A Minibinder for an Archaeal HTH AsnC-Type Domain-Containing Protein

The starting design was a helical minibinder of 72 residues, modelled against an HTH asnC-type domain-containing protein from Archaea. All structures and effects described here were computed, and none was measured.

Target sequence: MGLDEKDLKILEILKQNAKLTTSQISKKTKIPITTVYNRIKGLENGGVIKGYTVMLNHKLLGEEVLVYILVTVNYNVPGKKVSQEVIANQIKKSQNVEEVNITTGEKDIIVKARFGSISQLNDFVTKTLRNIEGVDKTQTMVVLSEI

Starting design: GRREEEAFNLAIILAADQLTRRELRELLRKAGGSDRGDLDRYVREVVKDPDRLREVMEQVDEARRVMERLEQ

Binder helix 1 lay against a helix and a strand of the target. Along the target helix, binder Glu6 touched Ile118, while binder Asn9 met Ile118 and Ser119 and hydrogen-bonded to Asn122. Binder Ile13 sat among target Leu121, Asn122 and Thr140. On the strand, binder Asp17 lay against Thr138 and Gln139 and hydrogen-bonded to the side chain and backbone of Thr140.

Target Arg130 formed hydrogen bonds with the binder backbone at Ala16 and Leu19. From binder helix 2, Arg21 bonded to the target backbone at Arg130 and Val135, and Leu24 rested on target Thr126 and Arg130. Near the binder's C-terminus, Arg69 and Leu70 touched target Leu144. Each candidate was made from, and compared with, the best design so far, called the reference.

1. Mutating binder Ile13 to Met left predicted affinity about unchanged. The longer, flexible side chain kept the contacts with target Leu121, Asn122 and Thr140 and also reached Val125, while binder Val66 gained contact with target Val142. The site apparently tolerated another hydrophobic shape without rewarding it, and the reference kept Ile13.

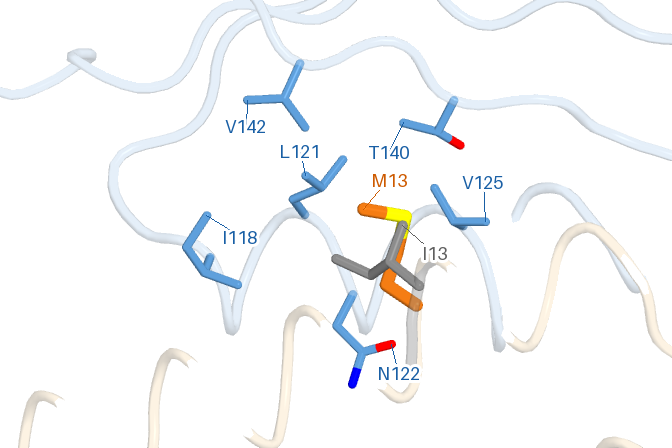
Binder Ile13 to Met, with the old side chain in gray, the new one in orange, and target residues including Leu121, Asn122, Val125 and Thr140 in blue. Throughout, dashed lines are the polar contacts of just the one model drawn; the description keeps to bonds found in a majority of the models.

2. Binder Ile13 to Asn had a negative predicted effect. The candidate could not be placed reliably on the target, so its contacts were unknown. Since Met had been tolerated, a short polar amide was probably a poor substitute for a hydrophobic side chain beside target Leu121.

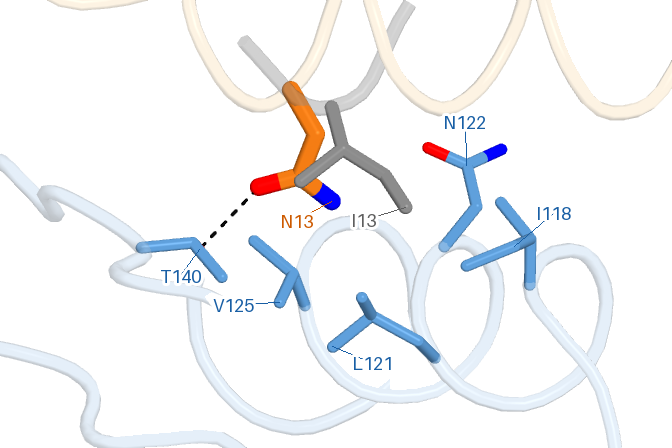
Binder Ile13 to Asn, with target Leu121, Asn122, Val125 and Thr140.

3. With binder Leu24 changed to Ile, predicted affinity decreased. Leu had reached from helix 2 to target Thr126 and Arg130, whereas the candidate had no dependable binding position. The two residues are isomers, which suggested that shape mattered here: Ile branches closer to the backbone.

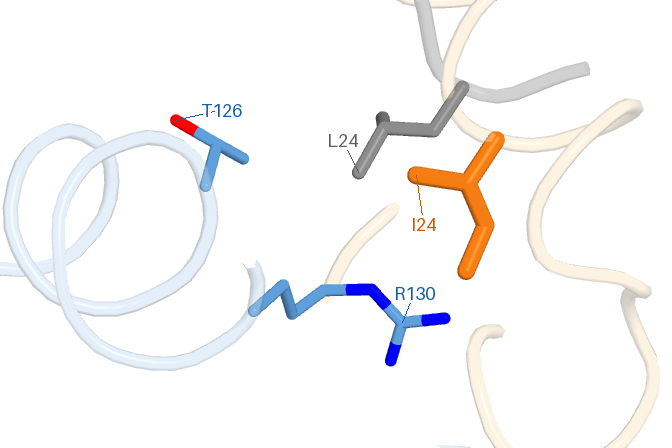
Binder Leu24 to Ile, with target Thr126 and Arg130.

4. The candidate carrying Asp17 to Leu was predicted to bind more weakly. Its placement was uncertain, but a Leu side chain cannot make the hydrogen bonds that Asp had made to target Thr140. Leaving that part of the strand without a polar partner was a likely cost.

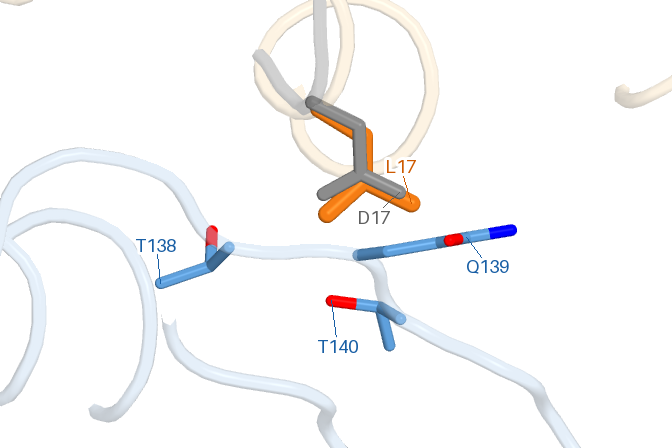
Binder Asp17 to Leu, overlaid on the reference pose, with target Thr138, Gln139 and Thr140.

5. For binder Leu10 to Trp, the predicted effect was negative. Leu10, in helix 1, had only grazed target Ile118 and Val142, and no convincing complex emerged with Trp. The large, rigid indole may have needed more room than this position offered.

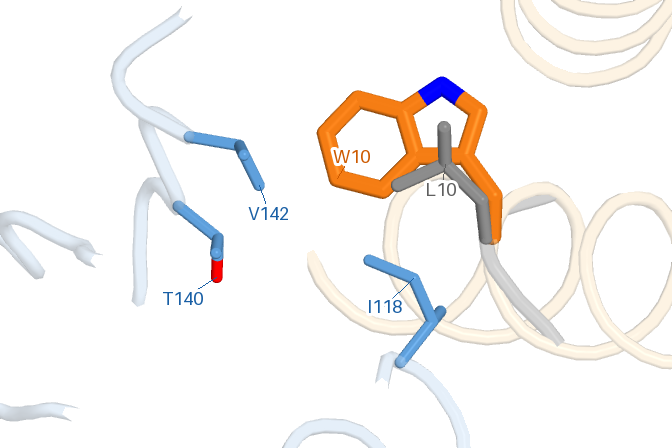
Binder Leu10 to Trp, with target Ile118, Thr140 and Val142.

6. Binder Leu19 to Gln decreased predicted affinity. This loop residue had bonded to target Arg130 through its backbone, which Gln could also offer, yet the candidate's binding position was unresolved. The contact did not explain the result; Leu may have helped hold the loop between helices 1 and 2 in shape.

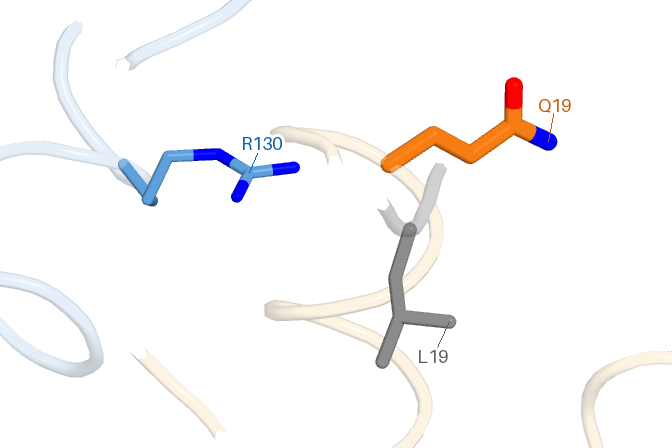
Binder Leu19 to Gln, overlaid on the reference pose, with target Arg130.

7. The candidate with Leu70 to Phe was predicted to bind more tightly. Leu, just beyond helix 4, had rested against target Leu144, while Phe only brushed it, so the contacts did not account for the gain. This candidate became the reference, and Phe70 was carried forward.

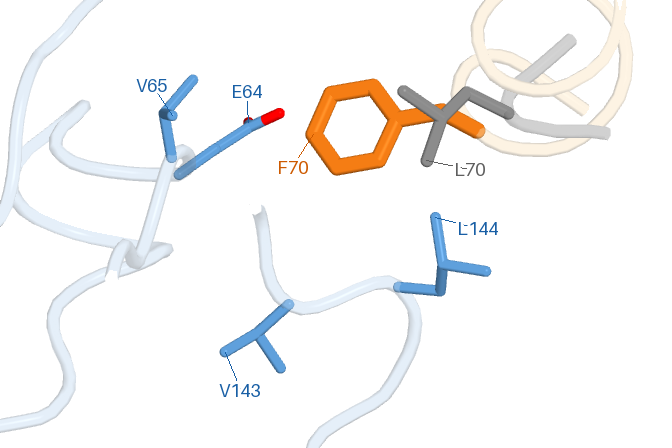
Binder Leu70 to Phe, with target Glu64, Val65, Val143 and Leu144.

8. Binder Leu19 to Gln, now made alongside Phe70, again had a negative predicted effect. As before, the candidate could not be positioned with confidence. The repeat supported the inference that the side chain mattered, even though the bond to target Arg130 came from the backbone.

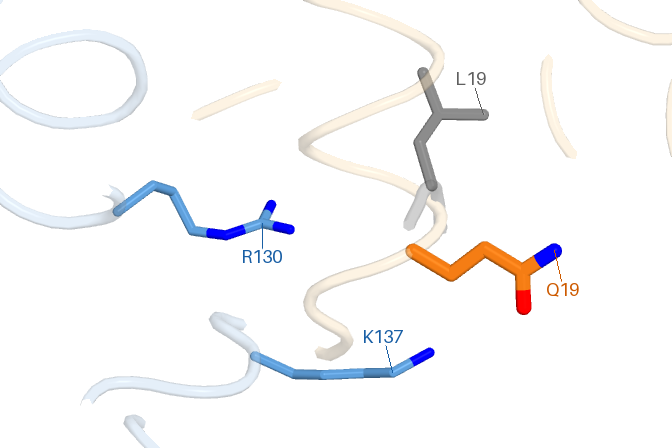
Binder Leu19 to Gln, overlaid on the reference pose, with target Arg130 and Lys137.

9. When binder Leu24 was mutated to Val, predicted affinity decreased. The shorter side chain still met target Arg130 but no longer reached Thr126, and the binder shifted. Its Asn9 lost contact with target Ile118 and Ser119, along with the hydrogen bond to Asn122. New contacts apparently did not compensate: the binder's Glu6 backbone bonded to target Asn122, and its Leu10 and Ile13 met target Ile118 and Val125, respectively.

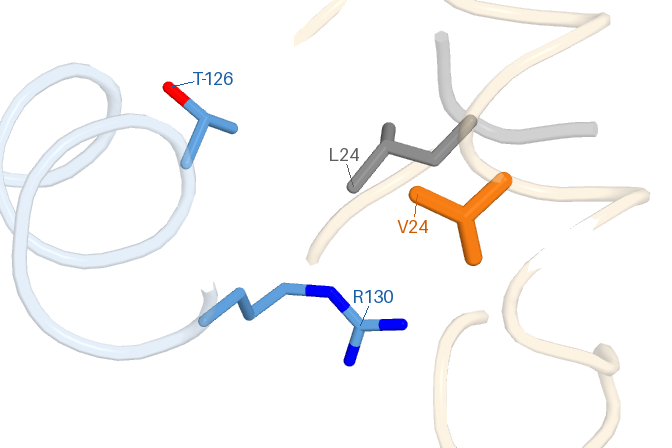
Binder Leu24 to Val, with target Thr126 and Arg130.

10. Binder Leu14 to Phe produced a large increase in predicted affinity. This helix 1 position only skimmed target Thr140, both before and after. Nearby, however, binder Leu10 settled against target Ile118, and binder Ile13 reached target Val125. The ring may therefore have acted indirectly, by adjusting how the helix sat. The new reference carried Phe14 and Phe70.

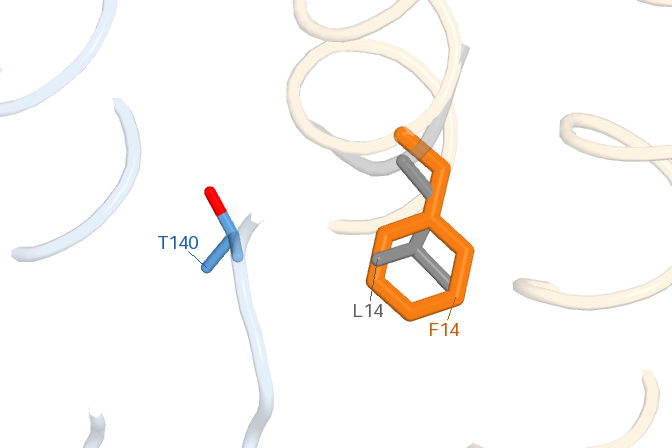
Binder Leu14 to Phe, with target Thr140.

11. The predicted effect of binder Asp17 to Glu was negative. Both acids lay along target Thr138, Gln139 and Thr140, with hydrogen bonds to both threonines and to the Thr140 backbone. The unchanged contacts gave no explanation, although holding the longer, more flexible Glu in place may have cost more.

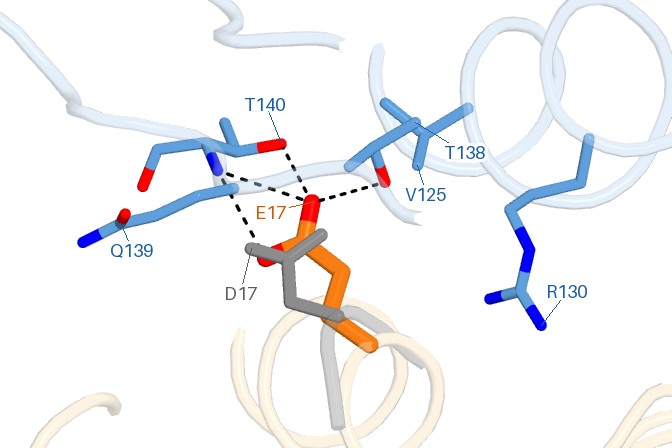
Binder Asp17 to Glu, with target residues including Thr138, Gln139 and Thr140.

12. With Asn9 to Met, the binder was predicted to bind more weakly. Met stayed against target Ser119 and Asn122 but lost the Ile118 contact and the hydrogen bond to Asn122. Those losses probably outweighed a new contact between binder Phe14 and target Val142, suggesting that a small amide better suited this partly polar patch.

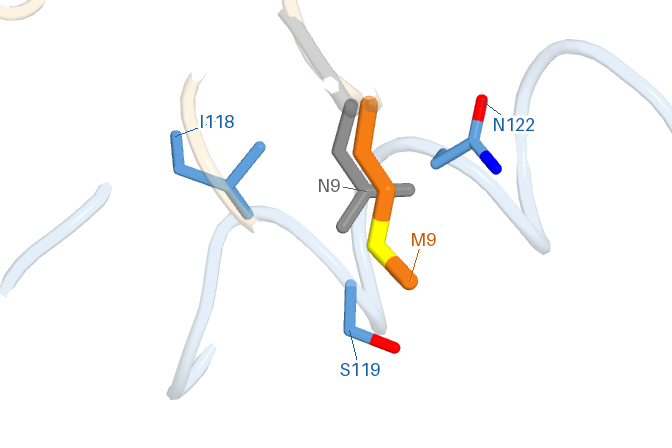
Binder Asn9 to Met, with target Ile118, Ser119 and Asn122.

13. Binder Leu24 to Ser sharply decreased predicted affinity. Ser hydrogen-bonded to target Arg130 but gave up Leu's packing against Thr126 and Arg130. Binder Phe14 again reached target Val142. An added hydrogen bond was apparently a poor trade for the lost nonpolar surface.

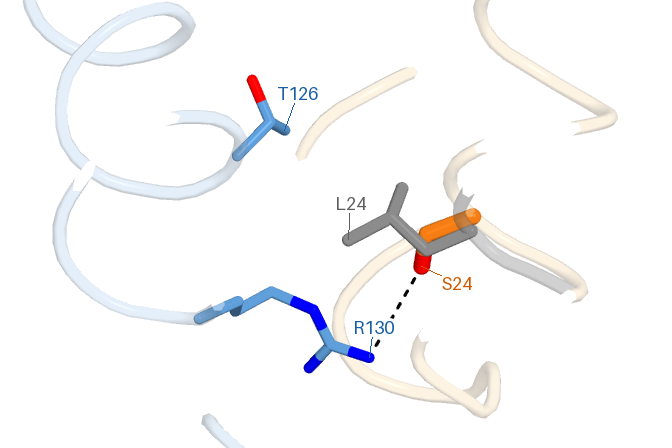
Binder Leu24 to Ser, with target Thr126 and Arg130.

14. Binder Leu24 to Phe had a strongly negative predicted effect. No reliable arrangement on the target was found, and the ring may have been too bulky for the space beside target Thr126 and Arg130. Together with Ile, Val and Ser, this pointed to a need for Leu's particular size and shape.

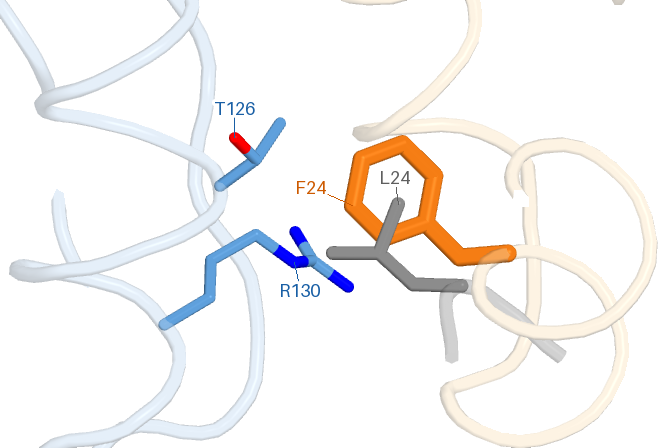
Binder Leu24 to Phe, with target Thr126 and Arg130.

15. For binder Ile12 to Phe, the predicted effect was positive. Ile, in helix 1, had made only glancing contact with target Asn122 and Thr126, whereas Phe lay against Thr126. The ring's longer reach plausibly explained the gain, even though binder Ile13 lost contact with target Val125. Phe12 joined Phe14 and Phe70 in the reference.

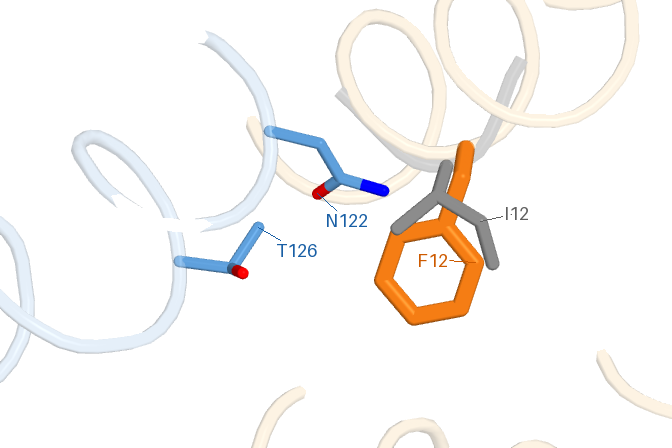
Binder Ile12 to Phe, with target Asn122 and Thr126.

16. Binder Arg69 to Leu made no appreciable difference to predicted affinity. Either side chain at this helix 4 position scarcely reached target Leu144, which may be why exchanging a charged residue for a hydrophobic one mattered so little. The reference kept Arg69.

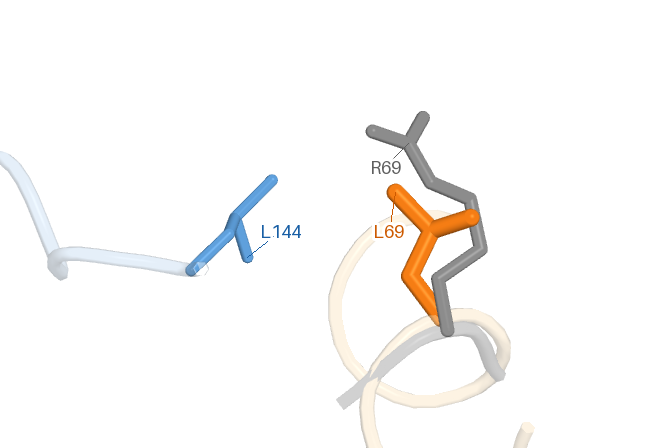
Binder Arg69 to Leu, with target Leu144.

The best design overall combined Ile12 to Phe, Leu14 to Phe and Leu70 to Phe, and was predicted to bind far more tightly than the start. Its interface was modelled with confidence and retained most of the original contacts, with binder Leu10 and Met67 now also lying against target Ile118.

Final design: GRREEEAFNLAFIFAADQLTRRELRELLRKAGGSDRGDLDRYVREVVKDPDRLREVMEQVDEARRVMERFEQ

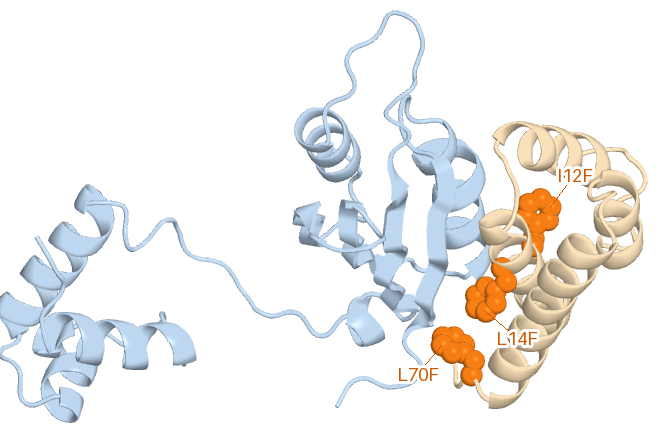
The whole final complex, with the target in pale blue, the binder in pale orange, and side chains that differ from the start as orange spheres.

Against this target, the predictions favored an interface carried by binder helix 1, the following loop and the start of helix 2. The polar positions called for short hydrogen-bonding side chains: binder Asn9 facing target Asn122, and binder Asp17 facing target Thr138 and Thr140. Between them, position 13 suited a hydrophobic Ile or Met. Around target Arg130, the favored design kept the backbone bonds from binder Ala16 and Leu19, the bond from Arg21, and the close fit of Leu24. Phe was preferred at binder position 12, against target Thr126, and at positions 14 and 70, where direct contact was marginal.

The predictions disfavored the polar replacements tried at binder positions 13, 19 and 24, Met at 9, Trp at 10, and either Leu or Glu at 17. At position 24, even the hydrophobic Ile, Val and Phe were predicted to bind more weakly than Leu.